The starting design is a helical minibinder of 92 residues, and its target is a RelE/ParE family toxin from a type II toxin-antitoxin system of Methanosarcinales.

Target sequence: MTYRVVTTPRFEKETKVLFKKDPVLFNRFKKAATSIRDNPECGKPLRNVLKGYRRVHVGHFVLIYEIDGDNNIITLVSFTHHDKAY

Starting design: MELEEIVKLVKKVDKLSDKEIEELIKKIRKYAKVNESEEDALIALIIIQEKARKVAAKAKKEGKLSKRQFKKIEKLLEMIEELIEEEMEKNQ

Modelled complex:
């Protein structure tokens, strides 16, 4: 079952200029997003209270996404710089 | 665990009084200052904000929030954004 990928206003604000200016990072993001679409449970699960959300690292950034299995929707919530992602 | 309590309140943020929203703000500030790893706090704050935004937006669309209630919730969202920015600065 193929998921539809959508974004939030936060994700769009964080990535609009960033991906235009850093094509290497954009390519890495695209690979991560494709992996998430094809296998939504590939990211690190969060604690039960945050159930339905997962995260993956893309370089120094954390991609947070939500899985809505009922509607087959994946929402890219944020793409946020996090130095400790090293 | 305070994160569990925070999420429970956020799921019903459209039903909270002004005083209860102010107490939620205090709980979130405390969580941000005293919690686990900085990565966990940043991620949790982003998710808490998104959950609150979705609940408030749905309730507003359904006519269940007054303009005053929605504005109070927007102040909560702005406060969470400030905490997110502070967490990102700690990691620079």
């Amino acid at each position: 079952m193929t998921y539809r990928v959508v974004t939030t206003p936060r994700f769009e604000k964080e990535t609009k200029v960033l991906f235009k200016k850093d094509p290497v990072l954009f390519n890495r993001f695209k690979k991560a997003a494709t992996s998430i679409r094809d296998n939504p449970e590939c990211g690190k699960p969060l604690r039960n209270v945050l159930k339905g959300y997962r995260r993956v690292h893309v370089g120094h950034f954390v991609l947070i996404y939500e899985i809505d299995g009922d509607n087959n929707i994946i929402t890219l919530v944020s793409f946020t710089h996090h130095d400790k992602a090293y | 665990m305070e994160l569990e309590e925070i999420v429970k309140l956020v799921k019903k943020v459209d039903k909270l009084s002004d005083k209860e929203i102010e107490e939620l703000i205090k709980k979130i500030r405390k969580y941000a200052k005293v919690n686990e790893s900085e990565e966990d706090a940043l991620i949790a704050l982003i998710i808490i904000q998104e959950k609150a935004r979705k609940v408030a937006a749905k309730a507003k669309k359904e006519g269940k929030l007054s303009k005053r209630q929605f504005k109070k919730i927007e102040k909560l969202l702005e406060m969470i954004e400030e905490l997110i920015e502070e967490e990102m600065e700690k990691n620079q």

All structures and binding effects described here are computed, not measured.

The binder lays its third helix across the target's strands, where binder Ile43, Ile46 and Ile47 cover a largely nonpolar patch that includes target Leu46, Leu50, Tyr53 and Ile64. Its first helix rests on target Val49, and its fourth reaches target Arg10 and Thr80. Salt bridges line the edges. Each new design is built on, and compared with, the best so far, called the template.

The first design changes glutamate 4 to phenylalanine, glutamine 49 to glutamate and asparagine 91 to proline. The takeaway is that predicted binding deteriorates. Phe4 still rests on target Val49, and Glu49 turns a hydrogen bond with target Arg10 into a salt bridge. Pro91 loses a faint contact and may strain its helix, but the replacements cannot be judged separately.

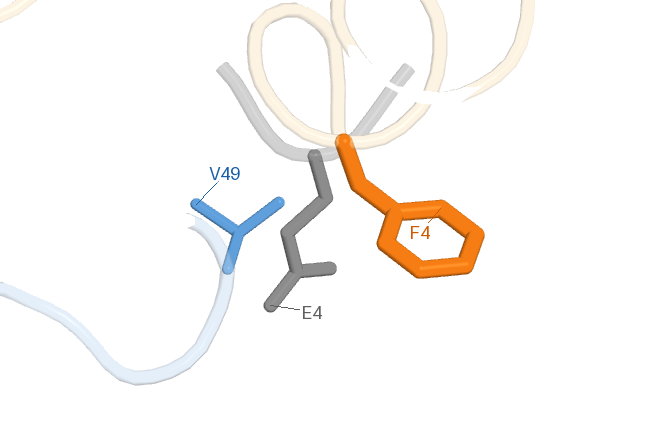
Glutamate 4 to phenylalanine beside target Val49, with the old side chain gray, the new one orange and target residues blue. Throughout, dashed lines are the polar contacts of just the one model drawn; the text follows the consensus of the predictions, so the two can differ.

As a result of changing glutamate 4 to aspartate, isoleucine 47 to glutamine and isoleucine 84 to valine, much predicted affinity is lost. No reliable binding arrangement emerges. Ile47 sits against target Leu50, Tyr53 and Ile64 in the template, so one plausible cause is the cost of burying a polar amide there.

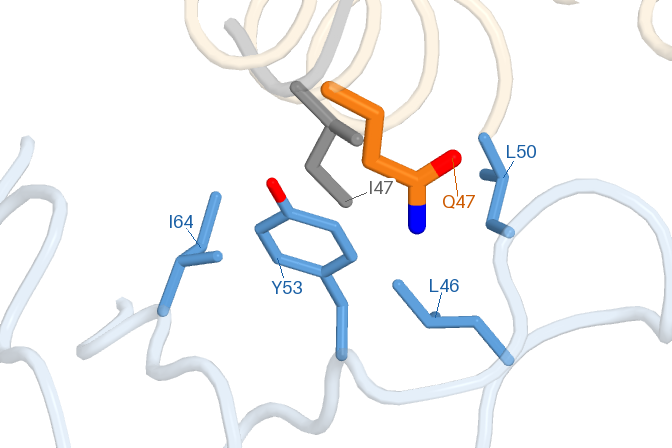
Isoleucine 47 to glutamine, laid onto the template's pose, with target Leu46, Leu50, Tyr53 and Ile64.

The variant with leucine 3 to phenylalanine, leucine 42 to tyrosine and glutamate 81 to aspartate is predicted to bind far worse. Phe3 reaches target Leu50 as well as Val49, and Asp81 keeps the bridge to target Arg10, but Tyr42 lets go of target His82. The binder shifts, and its Lys54 loses the bridge to target Glu66. The bulkier rings may be unseating it.

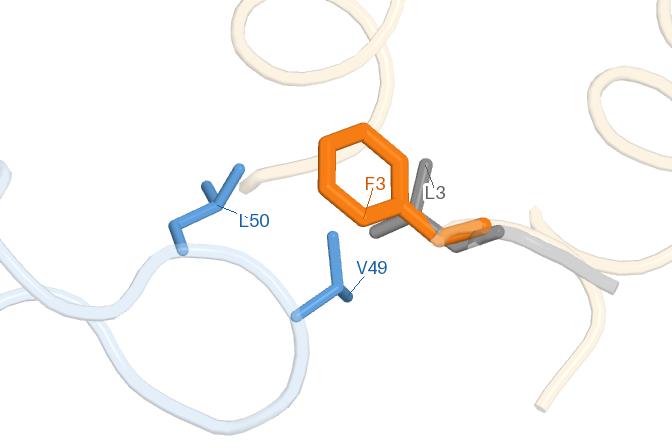
Leucine 3 to phenylalanine, with the old binder laid onto the new pose, near target Val49 and Leu50.

Next come methionine 1 to glutamate, glutamate 36 to tryptophan and glutamate 39 to glutamine. The computed outcome is a decline in binding. Glu1 takes over the bridge to target Arg47 from position 36. Neutral Gln39, however, cannot form the bridge to target Arg55 and only grazes target His82, suggesting that acidity matters along this basic edge.

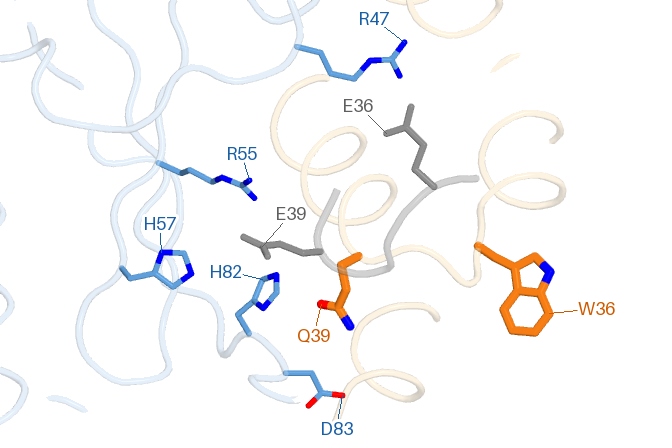
Glutamate 39 to glutamine and glutamate 36 to tryptophan, with target Arg47, Arg55 and His82.

For isoleucine 46 to methionine alone, predicted binding deteriorates sharply. Ile46 fits against target Ile64, Ser78 and Thr80, whereas Met46 keeps only Thr80 and reaches toward target Arg10. Binder Ile43 and Met88 lose packing too. A compact, branched side chain seems to fill this site better than a long, flexible one.

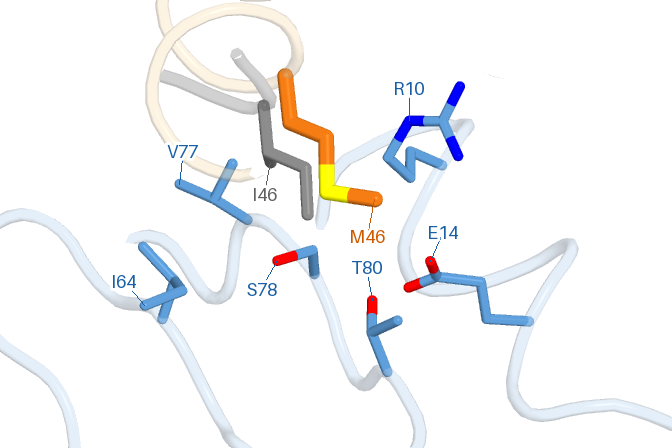
Isoleucine 46 to methionine, with target Arg10, Ile64, Ser78 and Thr80.

With glutamate 36 to leucine, glutamine 49 to glutamate and asparagine 91 to methionine, predicted affinity falls. Met91 settles on target His82 and Glu49 pairs with target Arg10, but Leu36 gives up the bridge to target Arg47. That loss may outweigh the gains, although Glu49 has now appeared in two weaker designs.

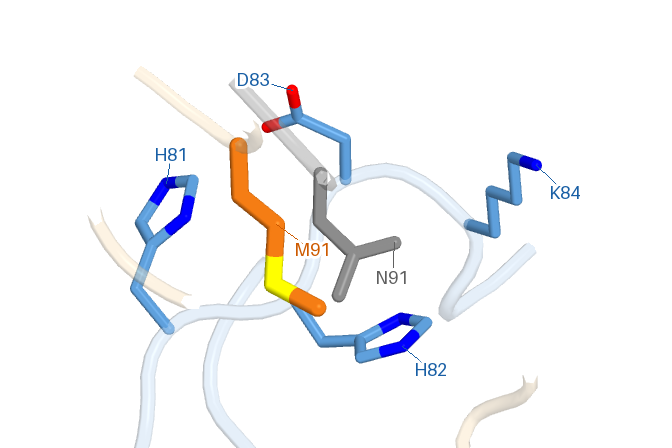
Asparagine 91 to methionine, with target His81, His82, Asp83 and Lys84.

The design carrying valine 7 to leucine, alanine 44 to leucine and methionine 88 to tyrosine is expected to bind worse. Leu7 stays on target Val49 and Leu44 gains target Leu50, while Tyr88 leaves target Thr80. Binder Glu39 and Ile43 both lose target Arg55, so the added bulk may disturb the neighboring fit.

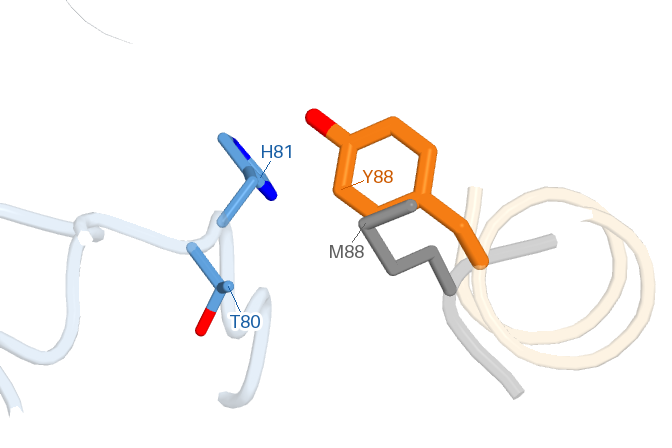
Methionine 88 to tyrosine, with target Thr80 and His81.

Another design combines valine 7 to asparagine, leucine 42 to alanine and lysine 51 to arginine. Modelled binding declines. Asn7 puts a polar group against target Val49, and Ala42 is too short to reach target His82. Arg51 trades packing on target Tyr53 for a hydrogen bond to the backbone of target Val49, which probably does not repay the lost nonpolar contact.

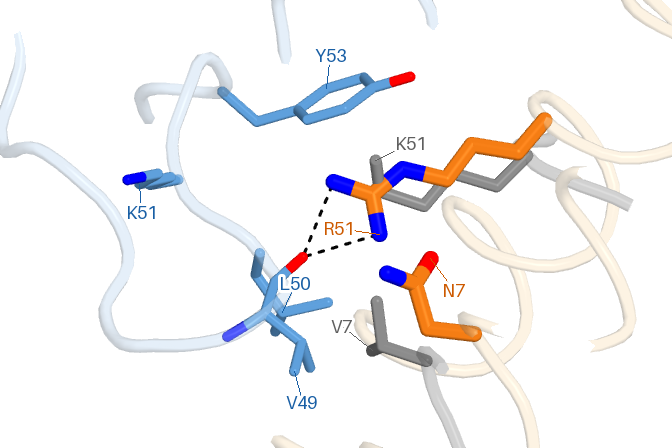
Lysine 51 to arginine and valine 7 to asparagine, with target Val49, Leu50 and Tyr53.

For glutamate 2 to leucine, isoleucine 43 to valine and asparagine 91 to methionine, the prediction is that binding improves. Leu2 makes no lasting target contact. The smaller Val43 releases target Arg55 but keeps target Leu46 and Ile64. Met91 lies on target His82 and forms a backbone hydrogen bond with target Lys84. Met91 also appeared in a weaker design, so the credit stays with the combination, which becomes the template.

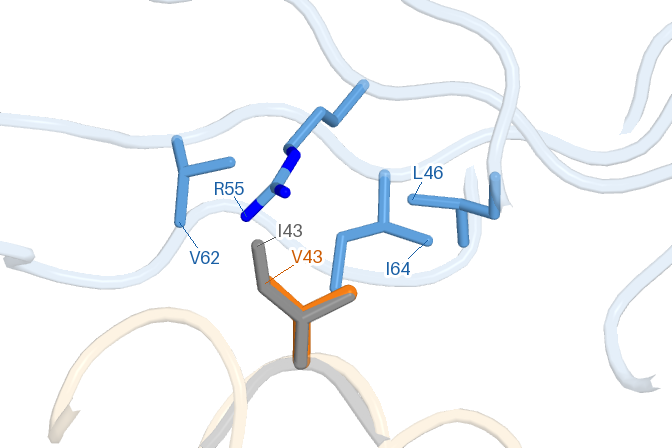
Isoleucine 43 to valine, with target Leu46, Arg55, Val62 and Ile64.

As a result of glutamate 50 to alanine, predicted affinity is lost. Glu50 leans on target Val77, which Ala50 scarcely reaches. The carbon stem of a charged residue can evidently supply useful packing.

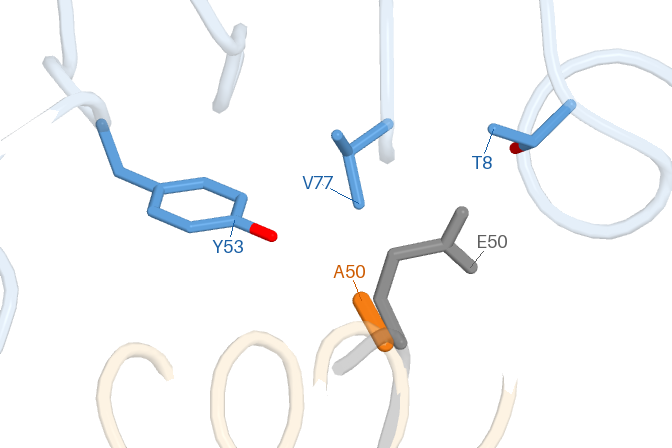
Glutamate 50 to alanine, with target Thr8, Tyr53 and Val77.

The isoleucine 46 to proline variant is predicted to bind far worse. In this template Ile46 touches target Arg10, Ile64, Ser78 and Thr80, and Pro46 keeps only Ser78. Like methionine, proline gives up Ile64. It also lacks the backbone NH that a helix needs, which may add to the cost.

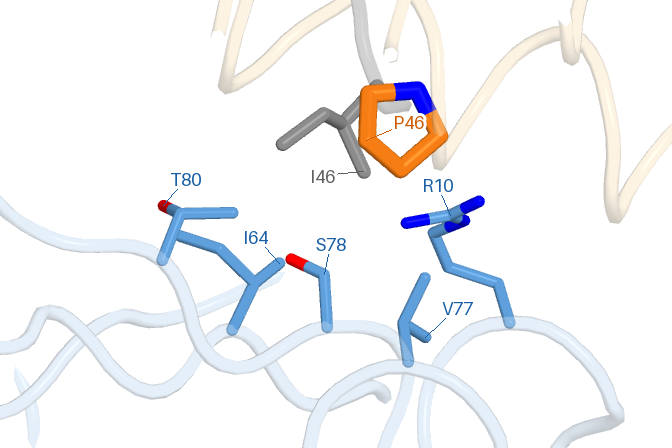
Isoleucine 46 to proline, with target Arg10, Ile64, Ser78 and Thr80.

The next replacements are alanine 44 to methionine, isoleucine 46 to tyrosine and lysine 51 to phenylalanine. The outcome is a steep decline in predicted binding. The complex has no dependable pose, so contacts cannot explain the result. Three larger side chains may crowd the interface, and position 46 has already proved sensitive.

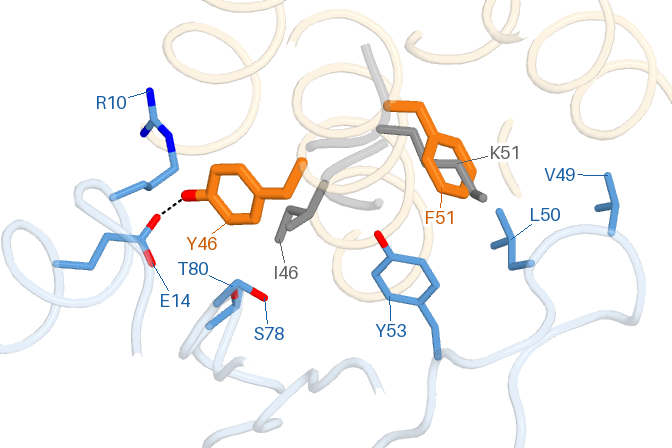
Isoleucine 46 to tyrosine and lysine 51 to phenylalanine, with target Arg10, Tyr53, Ser78 and Thr80.

For methionine 91 to isoleucine, predicted binding holds steady. Ile91 loses the backbone hydrogen bond to target Lys84 but keeps target His82 and adds target Asp83. Either nonpolar side chain seems to serve here, and the template retains methionine.

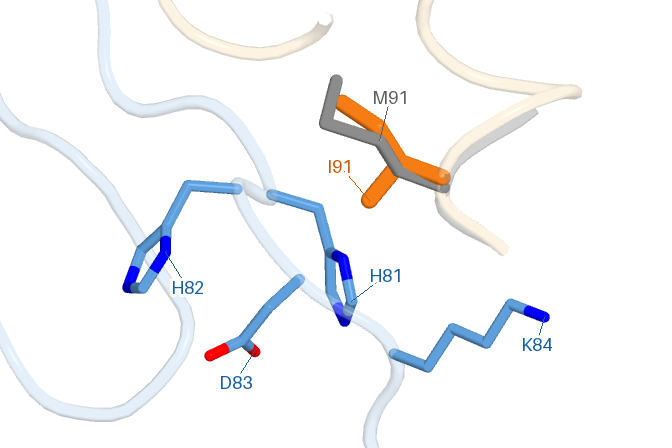
Methionine 91 to isoleucine, with target His82, Asp83 and Lys84.

With glutamate 4 to proline, aspartate 40 to glutamate and glutamine 92 to asparagine, predicted affinity is essentially neither gained nor lost. Each residue does what its predecessor did: Pro4 touches target Val49, Glu40 bridges to target Arg55, and Asn92 brushes target His81 and Lys84. The template is unchanged.

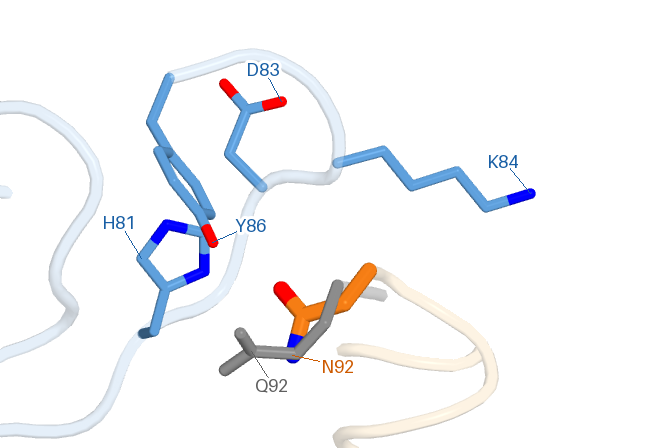
Glutamine 92 to asparagine, with target His81 and Lys84.

The alanine 44 to glutamate variant is expected to bind better. Ala44 hardly reaches target Leu50, while Glu44 lays its stem against it and forms a salt bridge with target Arg47. Binder Val43 also gains target Val62, though Met88 slips off target Thr80. Unlike the leucine and methionine tried here in combinations, glutamate offers charge as well as reach, a likely reason for the gain. This design becomes the template.

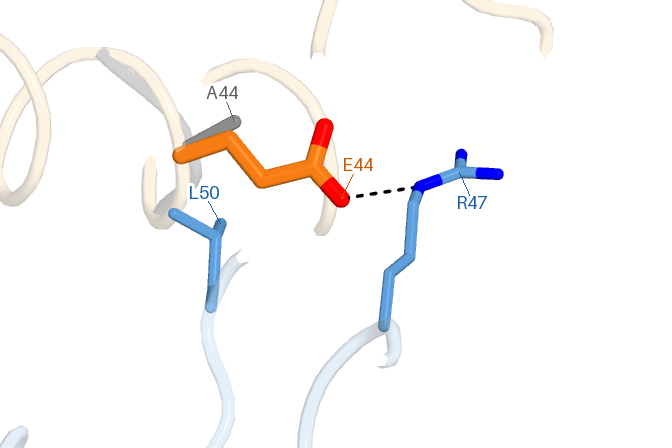
Alanine 44 to glutamate, with target Arg47 and Leu50.

Then come isoleucine 47 to valine, lysine 51 to isoleucine and methionine 88 to lysine. The predicted outcome is an improvement in binding. Val47 releases target Ile64 but keeps target Leu46, Leu50 and Tyr53. Ile51 offers that tyrosine a wholly nonpolar side chain, and Lys88, like Met88, only skims the target. Binder Val7 gains target Leu50 and Lys54 hydrogen-bonds to target Tyr53, while Glu39 loses its bridge to target Arg55. The helices may seat more snugly, though no single replacement can take the credit. All three are kept.

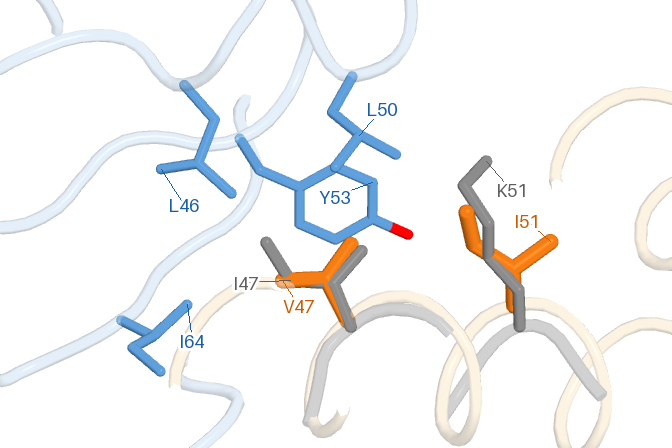
Isoleucine 47 to valine and lysine 51 to isoleucine, with target Leu46, Leu50, Tyr53 and Ile64.

This design is the best overall, with a confidently modelled interface and far better predicted binding than the start. It carries Leu2, Val43, Glu44, Val47, Ile51, Lys88 and Met91.

Final design: MLLEEIVKLVKKVDKLSDKEIEELIKKIRKYAKVNESEEDALVELIVIQEIARKVAAKAKKEGKLSKRQFKKIEKLLEMIEELIEEEKEKMQ

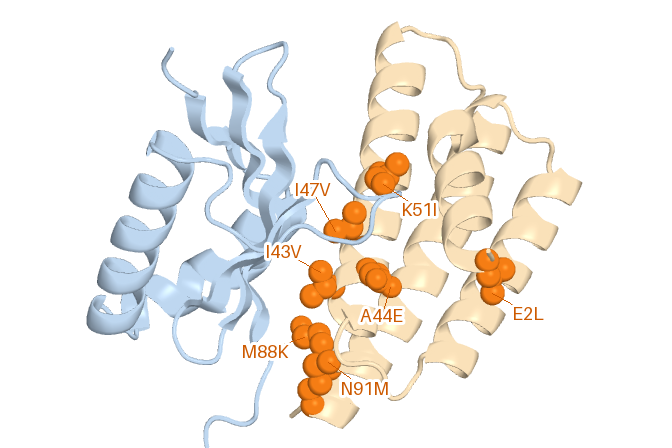
The final complex, with the target pale blue, the binder pale orange and the side chains that differ from the start as orange spheres.

Against this target, the predictions favor compact, branched, nonpolar side chains along the binder's third helix: isoleucine at 46 against target Ile64 and Ser78, valines at 43 and 47 over the patch around target Leu46, and isoleucine at 51 on target Tyr53. The support is direct for position 46 and comes from combinations for the others. Position 50 benefits from enough length to reach target Val77, and position 91 accepts methionine or isoleucine on target His82.

Around that core, the favored design places acidic binder residues against the target's arginines, with Glu44 at Arg47, Asp40 at Arg55 and Glu81 at Arg10, while binder Lys54 meets target Glu66. The predictions argue against methionine or proline at 46 and alanine at 50. More tentatively, they discourage a polar residue at 47, crowding the interface with aromatic rings, and removing the acids at 36 and 39.